Student: How does a small helical binder grip a site where greasy side chains lie on loops, mixed with charges and exposed backbone? The target is the chemoreceptor glutamine deamidase CheD from Burkholderiales.

Its sequence is: MNVLPLKLRKLTLHPGDVACVDRGECLETLLGSCVAILLTDPRRTVGAMCHVVHAGVPQAVPTRATAYGDVALAEMGRLLRARGIDPQQCLAWVYGGGNMFPNRAGETAAEGNIGAANFEWALGALHQAGIRVLGVALGGHAYRKLRWTVGPDAPEVETVSMARPPRPQLAQERSPA

The starting 63-residue minibinder is: MSEARRALRRLADEMEAIFEARGDPDNARRLRRFFREYARDPEFIDFLIFQFRQALEALRRAR

This is the structural model for those sequences.
């Protein structure tokens, strides 16, 4: 029986969202200073994603608990386990943590770079959990567009620089990639 | 459309004032350019409002 294709299921994550979807479904987000963690089982049957606003745990009763990294990661784990997937056996990607309007050049997380605080938290949390990270695109004076169709292909990430691209000079072409 | 864009402009104006007061004309220029290039896209307006609010919080906490 031929069934007309259902509308492509595409889910856009906003700050604080956590989602868990099946192979073939698509997750998208825009990332400034926030960080996304993407988890999938080795057979690529399920994918989970979060959009973290704040590193660590909330200090008080939060408006959105899953905006906090440790809460978001715990919720991802719960959703994966509900589908029979052990989060510690998952493969990961981490994206985001940009610094679109730096206060000073080279500012660190300790100096108030929220993006750096977020991606440093994310990498540390995955390391503590023993979760293998397959790829990253983090930091910089940039924001990112992320599209991930759960399956064999890696997530698609476009990094958009806040600085203007350099203009080629007639005598100054870039070396080969 | 014009309500969200006005909210974004108010955020941008407040950020710009802070950047100017702290002697950071480069970020003020980036902000003005980014607003001009991206504030027409409805999908990006919500993203920008979020980013500017977060940046304002960070600026107010920083020195």
């Amino acid at each position: 029986m031929n069934v007309l294709p259902l509308k492509l299921r595409k889910l856009t994550l906003h700050p604080g969202d956590v989602a868990c979807v099946d192979r073939g479904e698509c997750l998208e987000t825009l990332l400034g200073s926030c960080v996304a963690i993407l988890l999938t089982d080795p057979r690529r049957t399920v994918g989970a994603m979060c959009h973290v606003v704040h590193a660590g745990v909330p200090q008080a009763v939060p408006t959105r608990a899953t905006a906090y990294g440790d809460v978001a990661l715990a919720e991802m784990g719960r959703l994966l386990r509900a589908r029979g997937i052990d989060p510690q056996q998952c493969l990961a990607w981490v994206y985001g943590g940009g610094n679109m309007f730096p206060n000073r050049a080279g500012e660190t997380a300790a100096e108030g770079n929220i993006g750096a605080a977020n991606f440093e938290w994310a990498l540390g949390a995955l390391h503590q959990a023993g979760i293998r990270v397959l790829g990253v695109a983090l930091g910089g004076h940039a924001y990112r567009k992320l599209r991930w169709t759960v399956g064999p292909d890696a997530p698609e990430v476009e990094t958009v620089s806040m600085a203007r691209p350099p203009r080629p000079q007639l005598a100054q072409e870039r070396s080969p990639a | 459309m014009s309500e969200a864009r006005r909210a974004l402009r108010r955020l941008a104006d407040e950020m710009e004032a802070i950047f100017e007061a702290r002697g950071d004309p480069d970020n003020a220029r980036r902000l003005r350019r980014f607003f001009r290039e991206y504030a027409r896209d409805p999908e990006f307006i919500d993203f920008l409002i979020f980013q500017f609010r977060q940046a304002l919080e960070a600026l107010r906490r920083a020195r």

Tutor: It must cover nonpolar surface without stranding polar groups away from water. All structures and binding effects here are computed predictions, not measurements. Initially, binder helices 1 and 2 meet the target loop around F101, while helix 3 lies across target L30, P15 and I114. Each variant is compared with the reference, the best design so far. Mutations are always in the binder, and the residues they contact are the target's.

Student: What does N27Q/F47Y do?

Tutor: N27 in helix 2 hydrogen-bonds to the backbone of target P102, and F47 in helix 3 rests against L30, L31, G32, M100 and Y143. Predicted affinity falls sharply, and no reliable pose emerges. A longer amide might miss the backbone, or the hydroxyl might be costly to bury.

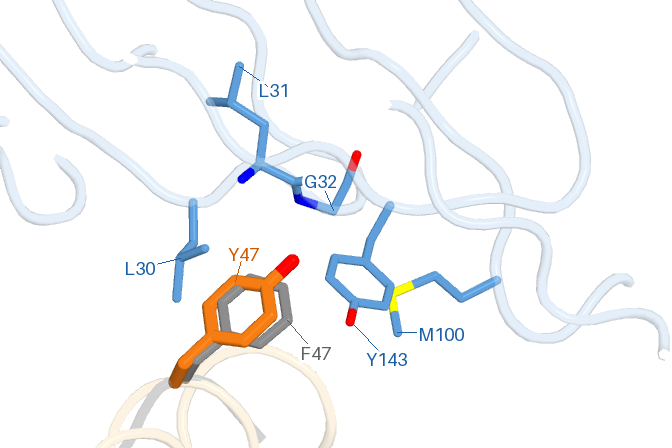
F47Y is laid onto the earlier pose, old side chain gray and new orange, with target L30, M100 and Y143 in blue. In every panel, a dashed line is a polar contact in that particular model; the discussion ignores those that don't recur across predictions.

Student: And F34Y/Q54Y/A58I?

Tutor: F34 in helix 2 contacts target M100, Y143 and M162, while Q54 and A58 in helix 3 meet I114. This variant underperforms in silico. Its placement is uncertain, so crowding around I114 is only a guess.

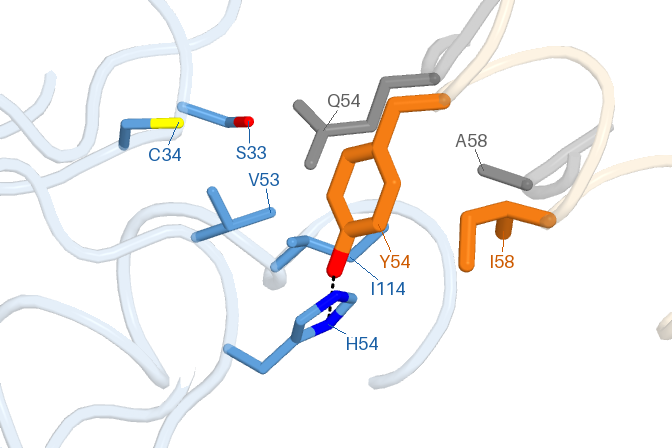
Q54Y and A58I appear with target V53, H54 and I114.

Student: What about R33Y/F47Y?

Tutor: R33 in helix 2 only grazes target A163 and R164, whereas F47 covers the L30 patch. Binding becomes much less likely, by the model, with no dependable pose. Suspicion falls on the recurring F47Y, although it is never tested alone.

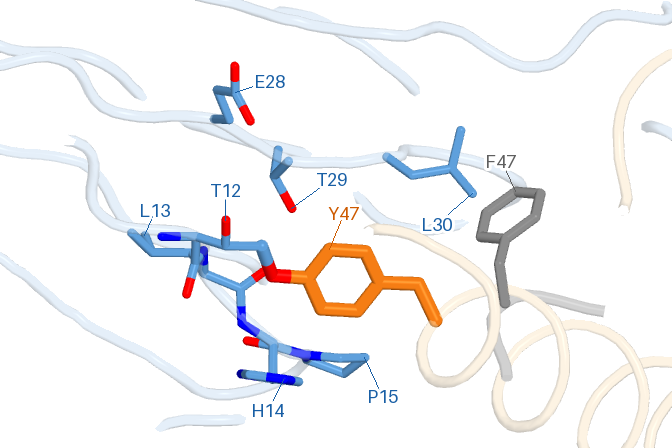
F47Y is shown with target T12 through P15 and E28 through L30.

Student: How does N27I/F50Y/L59F fare?

Tutor: N27 bonds to target P102; in helix 3, F50 covers P15, C34 and V53, and L59 touches N103. The combination is predicted to impair binding severely. No trustworthy pose shows why, though isoleucine cannot make asparagine's side-chain hydrogen bond.

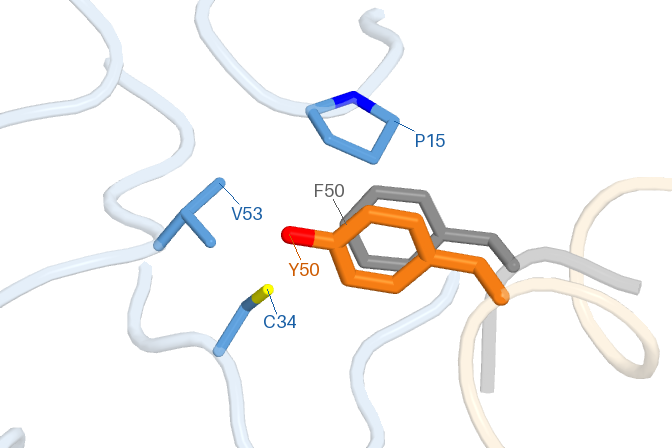
F50Y is drawn with target P15, C34 and V53.

Student: What happens with R30I/F44W?

Tutor: R30 in helix 2 brushes target F101, P102 and H141, and F44 in helix 3 leans on L30 and Y143. Predicted affinity falls steeply, and the binder cannot be placed with confidence. Tryptophan may be too bulky there, or losing arginine may matter.

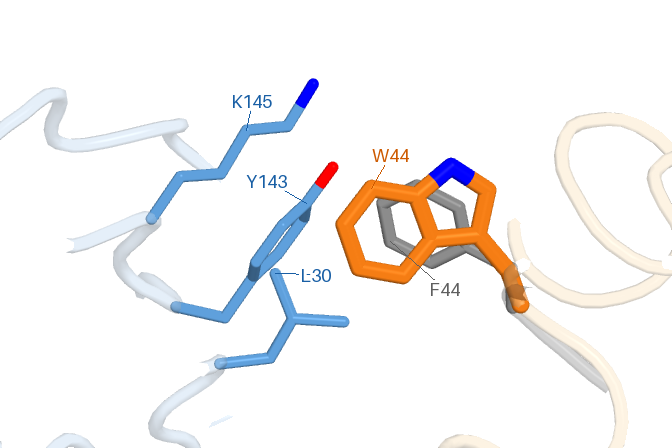
F44W is laid onto the earlier pose beside target L30, Y143 and K145.

Student: And R33Y/A58Q/A62R?

Tutor: R33 skims target A163 and R164, A58 touches I114, and A62, near the end of helix 3, scarcely reaches N103. This variant outperforms the start in silico and becomes the reference. Y33 lies against P165, and Q58 keeps I114 while hydrogen-bonding to the G112 backbone. R62 contacts N103, bonds to the E111 backbone and forms a salt bridge with E107, despite the positive R104 nearby. Binder R30 and Y38 also gain hydrogen bonds, to the M162 backbone and Y143. Longer side chains plausibly reach polar partners that alanine cannot, but the credit is shared.

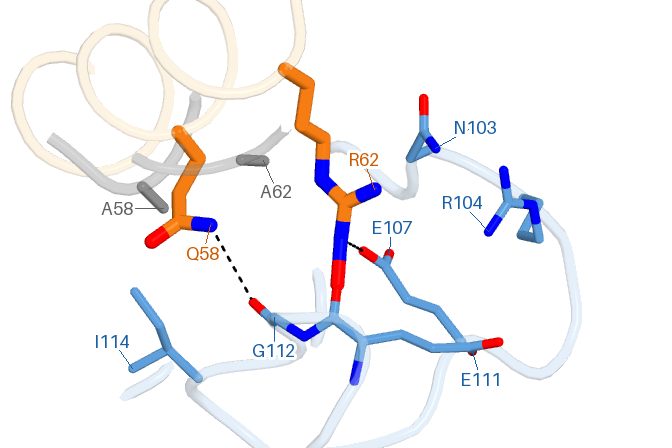
A62R and A58Q appear with target N103, R104, E107, E111, G112 and I114.

Student: From there, what does F44L/F47M/F50W do?

Tutor: These helix 3 rings span the target from Y143 and L30 to P15 and V53. Replacing them makes binding far less likely, by the model. The binder shifts: L44 meets K145, M47 moves to H14, T29 and L30, and W50 keeps the old partners. Binder Q51 loses target S33 and M100. Leucine and methionine may fill the surface less well than flat rings.

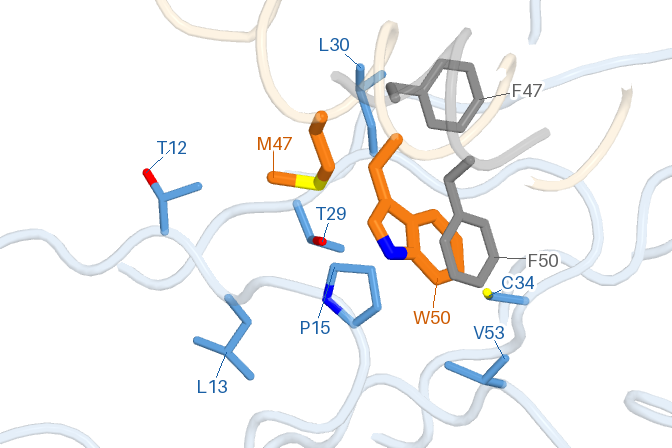
F47M and F50W are shown with target P15, T29, L30, C34 and V53.

Student: How about N27Y/R29Y/F44M?

Tutor: N27 contacts target F101 and P102, its helix 2 neighbor R29 grazes P165, and F44 sits on L30 and Y143. Predicted affinity falls. Y27 bonds to the F101 and P102 backbone and Y29 to that of P166, but M44 keeps only Y143. In the altered pose, binder M15 and F19 leave target F101, so the new bonds apparently do not repay the lost packing.

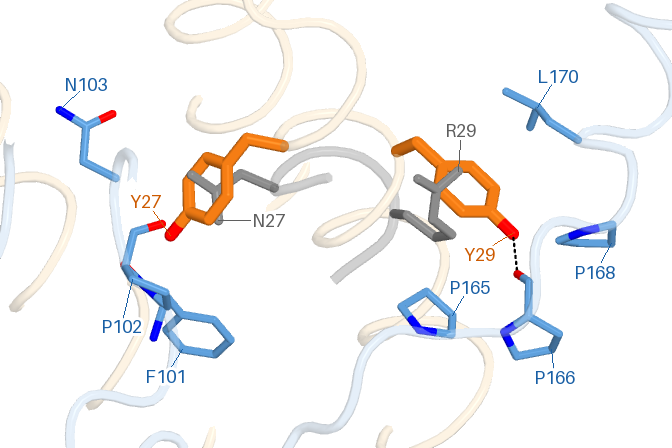
N27Y and R29Y appear with target F101, P102, P166 and P168.

Student: What comes of F34E/F50V?

Tutor: F34 nestles among target M100, F101, Y143 and M162, and F50 spans P15, C34 and V53. The pair underperforms badly in silico. The binder moves, E34 has no stable partner, and V50 reaches only P15. A charge probably suits the first greasy patch poorly, and valine seems too short for the second.

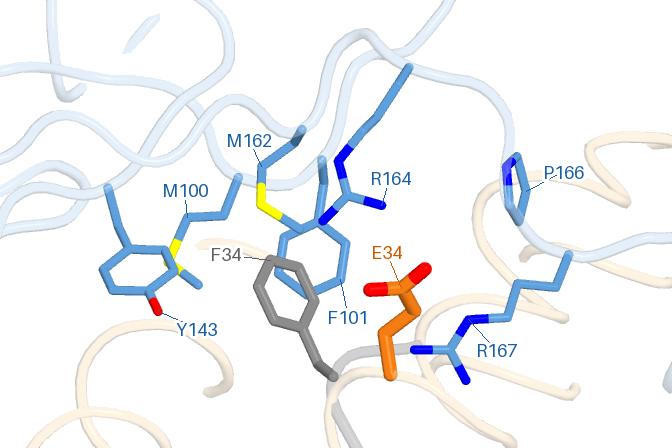
F34E is drawn with target M100, F101, Y143 and M162.

Student: And Y33A/F34Q?

Tutor: Y33 rests on target P165, and F34 occupies that same methionine and aromatic cluster. These mutations are predicted to impair binding greatly. With the pose displaced, A33 makes no lasting contact and Q34 retains only M162. Glutamine is neutral, which suggests that losing nonpolar ring surface matters even without adding a charge.

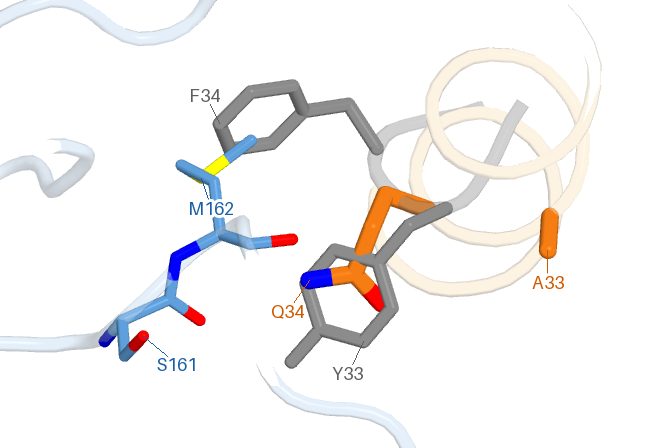
F34Q and Y33A appear with target S161 and M162, the old binder laid onto the new pose.

Student: What does R30K/F34Y/Q51M give?

Tutor: R30 now hydrogen-bonds to the backbone of target M162, F34 sits in its cluster, and Q51 in helix 3 touches M100 and bonds to the S33 backbone. By the model, this variant is much less likely to bind, and its pose is unresolved. Methionine cannot replace glutamine's hydrogen bond, but either other mutation could also contribute.

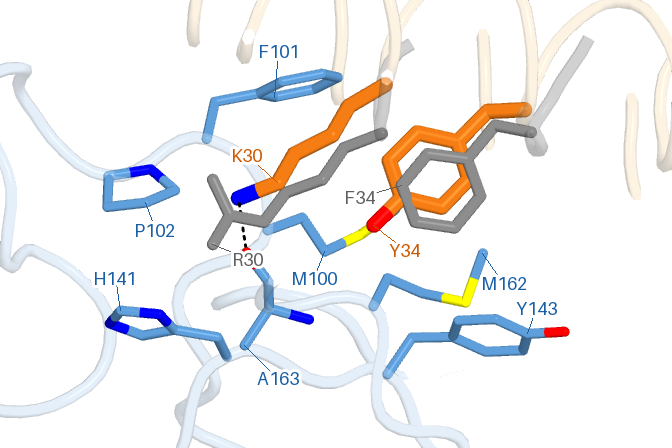
R30K and F34Y are shown with target M100, F101, Y143 and M162.

Student: What about F47L/F50Y?

Tutor: F47 reaches from target L30 to M100 and Y143, while F50 covers P15, C34 and V53. The variant underperforms in silico. L47 slides to H14, T29 and L30, and Y50 holds only P15. Binder E43 gains a salt bridge with target R147, but binder F34 loses M100 and F44 loses Y143. The lost nonpolar packing likely outweighs the new charge pair.

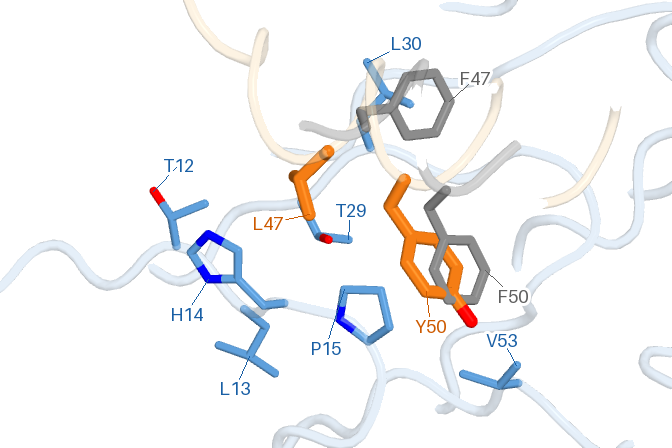
F47L and F50Y appear with target H14, P15, T29, L30 and V53.

Student: How does A12T/L31A do?

Tutor: A12 in helix 1 has no regular target contact, and binder L31 in helix 2 touches target F101. Predicted affinity rises, and both mutations join the reference. T12 still has no partner, and A31 still touches F101. Binder D26 picks up P165, while Y38 loses its bond to Y143. These contacts do not readily explain the gain.

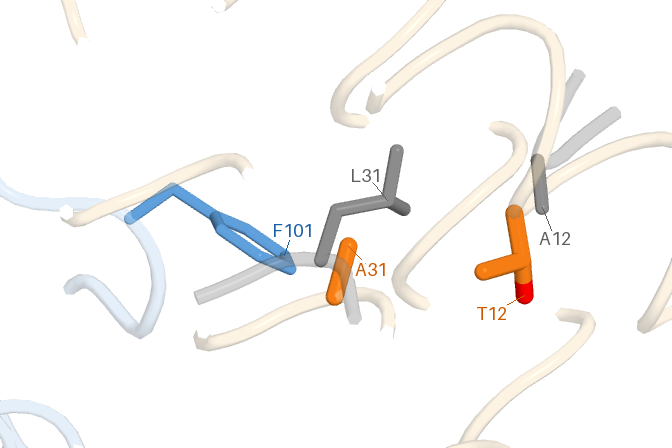
L31A and A12T are drawn with target F101.

Student: And R30F/R40V/L48R?

Tutor: R30 lies along target F101, P102, M162 and P165 and bonds to the M162 backbone. R40, in a loop, has no steady partner, and L48 in helix 3 brushes M100. Predicted affinity falls a long way. F30 meets F101, H141 and M162 without that bond. R48 bonds to Y143, but the binder shifts and its F44 loses Y143. Losing R30's bond or placing a charge beside the nonpolar patch could be responsible.

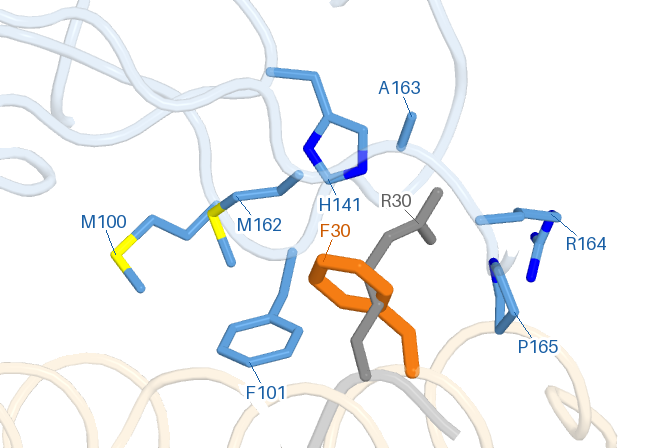
R30F appears with target F101, H141 and M162.

Student: What happens with D24E/R30F?

Tutor: Loop residue D24 hardly reaches target P102 and N103, and R30 holds the M162 backbone. This pair is predicted to impair binding strongly. E24 only skims N103, F30 rests on P102 and P165, and binder F19 and N27 lose their packing against target F101. Since variants carrying isoleucine or lysine here also fare poorly, arginine's reach and branched hydrogen-bonding tip may both matter.

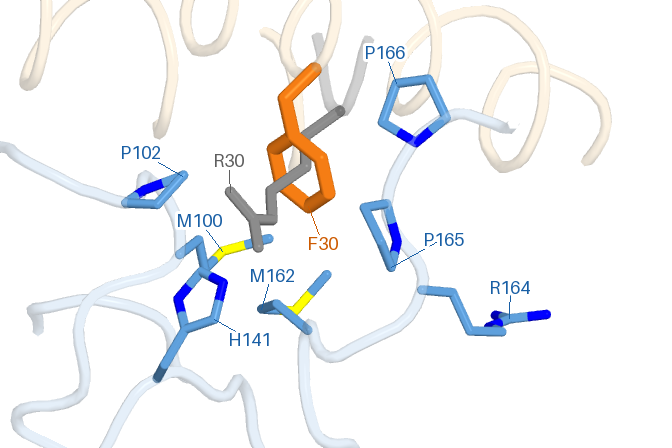
R30F is shown with target P102, M162 and P165.

Student: What does R29E/L48I/Q51D do?

Tutor: R29 now touches target P168, L48 grazes M100, and Q51 contacts G32 and M100 while bonding to the S33 backbone. The variant is predicted to improve binding and becomes the reference. In a shifted pose, D51 keeps M100 and hydrogen-bonds to Y143, while E29 and I48 only brush R164 and Y143, respectively. Binder Y33 gains M162, A163 and R164, and R30 trades its M162 backbone bond for ones to M100 and H141. The shorter aspartate may favor this seating, but no mutation is isolated.

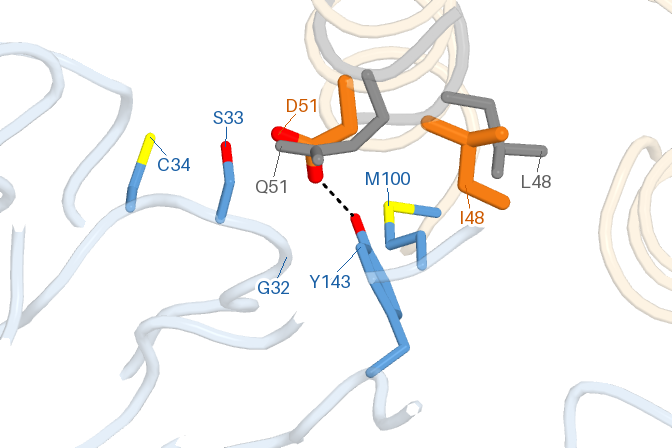
Q51D and L48I appear with target G32, S33, M100 and Y143.

Student: Which design is best overall?

Tutor: That one, carrying A12T/R29E/L31A/R33Y/L48I/Q51D/A58Q/A62R. It far outperforms the start in silico, with a confidently predicted interface.

Its sequence is: MSEARRALRRLTDEMEAIFEARGDPDNAERARYFFREYARDPEFIDFIIFDFRQALEQLRRRR

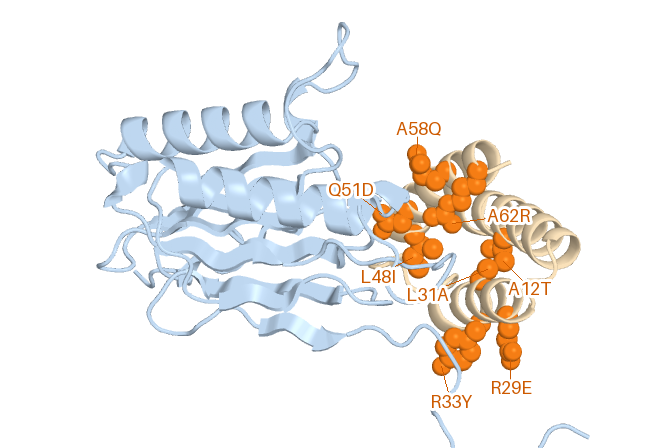
The final complex shows the target in pale blue and the binder in pale orange, with side chains that differ from the start as orange spheres.

Student: So what does this target want from a binder?

Tutor: The predictions favor a core of phenylalanines: binder F34 against target Y143 and M162, F44 and F47 around L30, and F50 on P15 and V53. Target F101 is surrounded by binder M15, F19 and F52, with alanine sufficient at position 31.

Around that core, they favor polar side chains with specific partners. Binder N27, R30, Y33 and Y38 bond to target backbone, D51 bonds to Y143, and E43 and R62 pair with K145 and E107, while Q58 rests on I114.

Because the mutations come in groups, individual verdicts remain inferences. Still, the predictions argue against replacing R30 or N27, and against shrinking, enlarging or adding polarity to the core phenylalanines, even with a single hydroxyl. They favor new polar contacts that keep the target's greasy patches covered.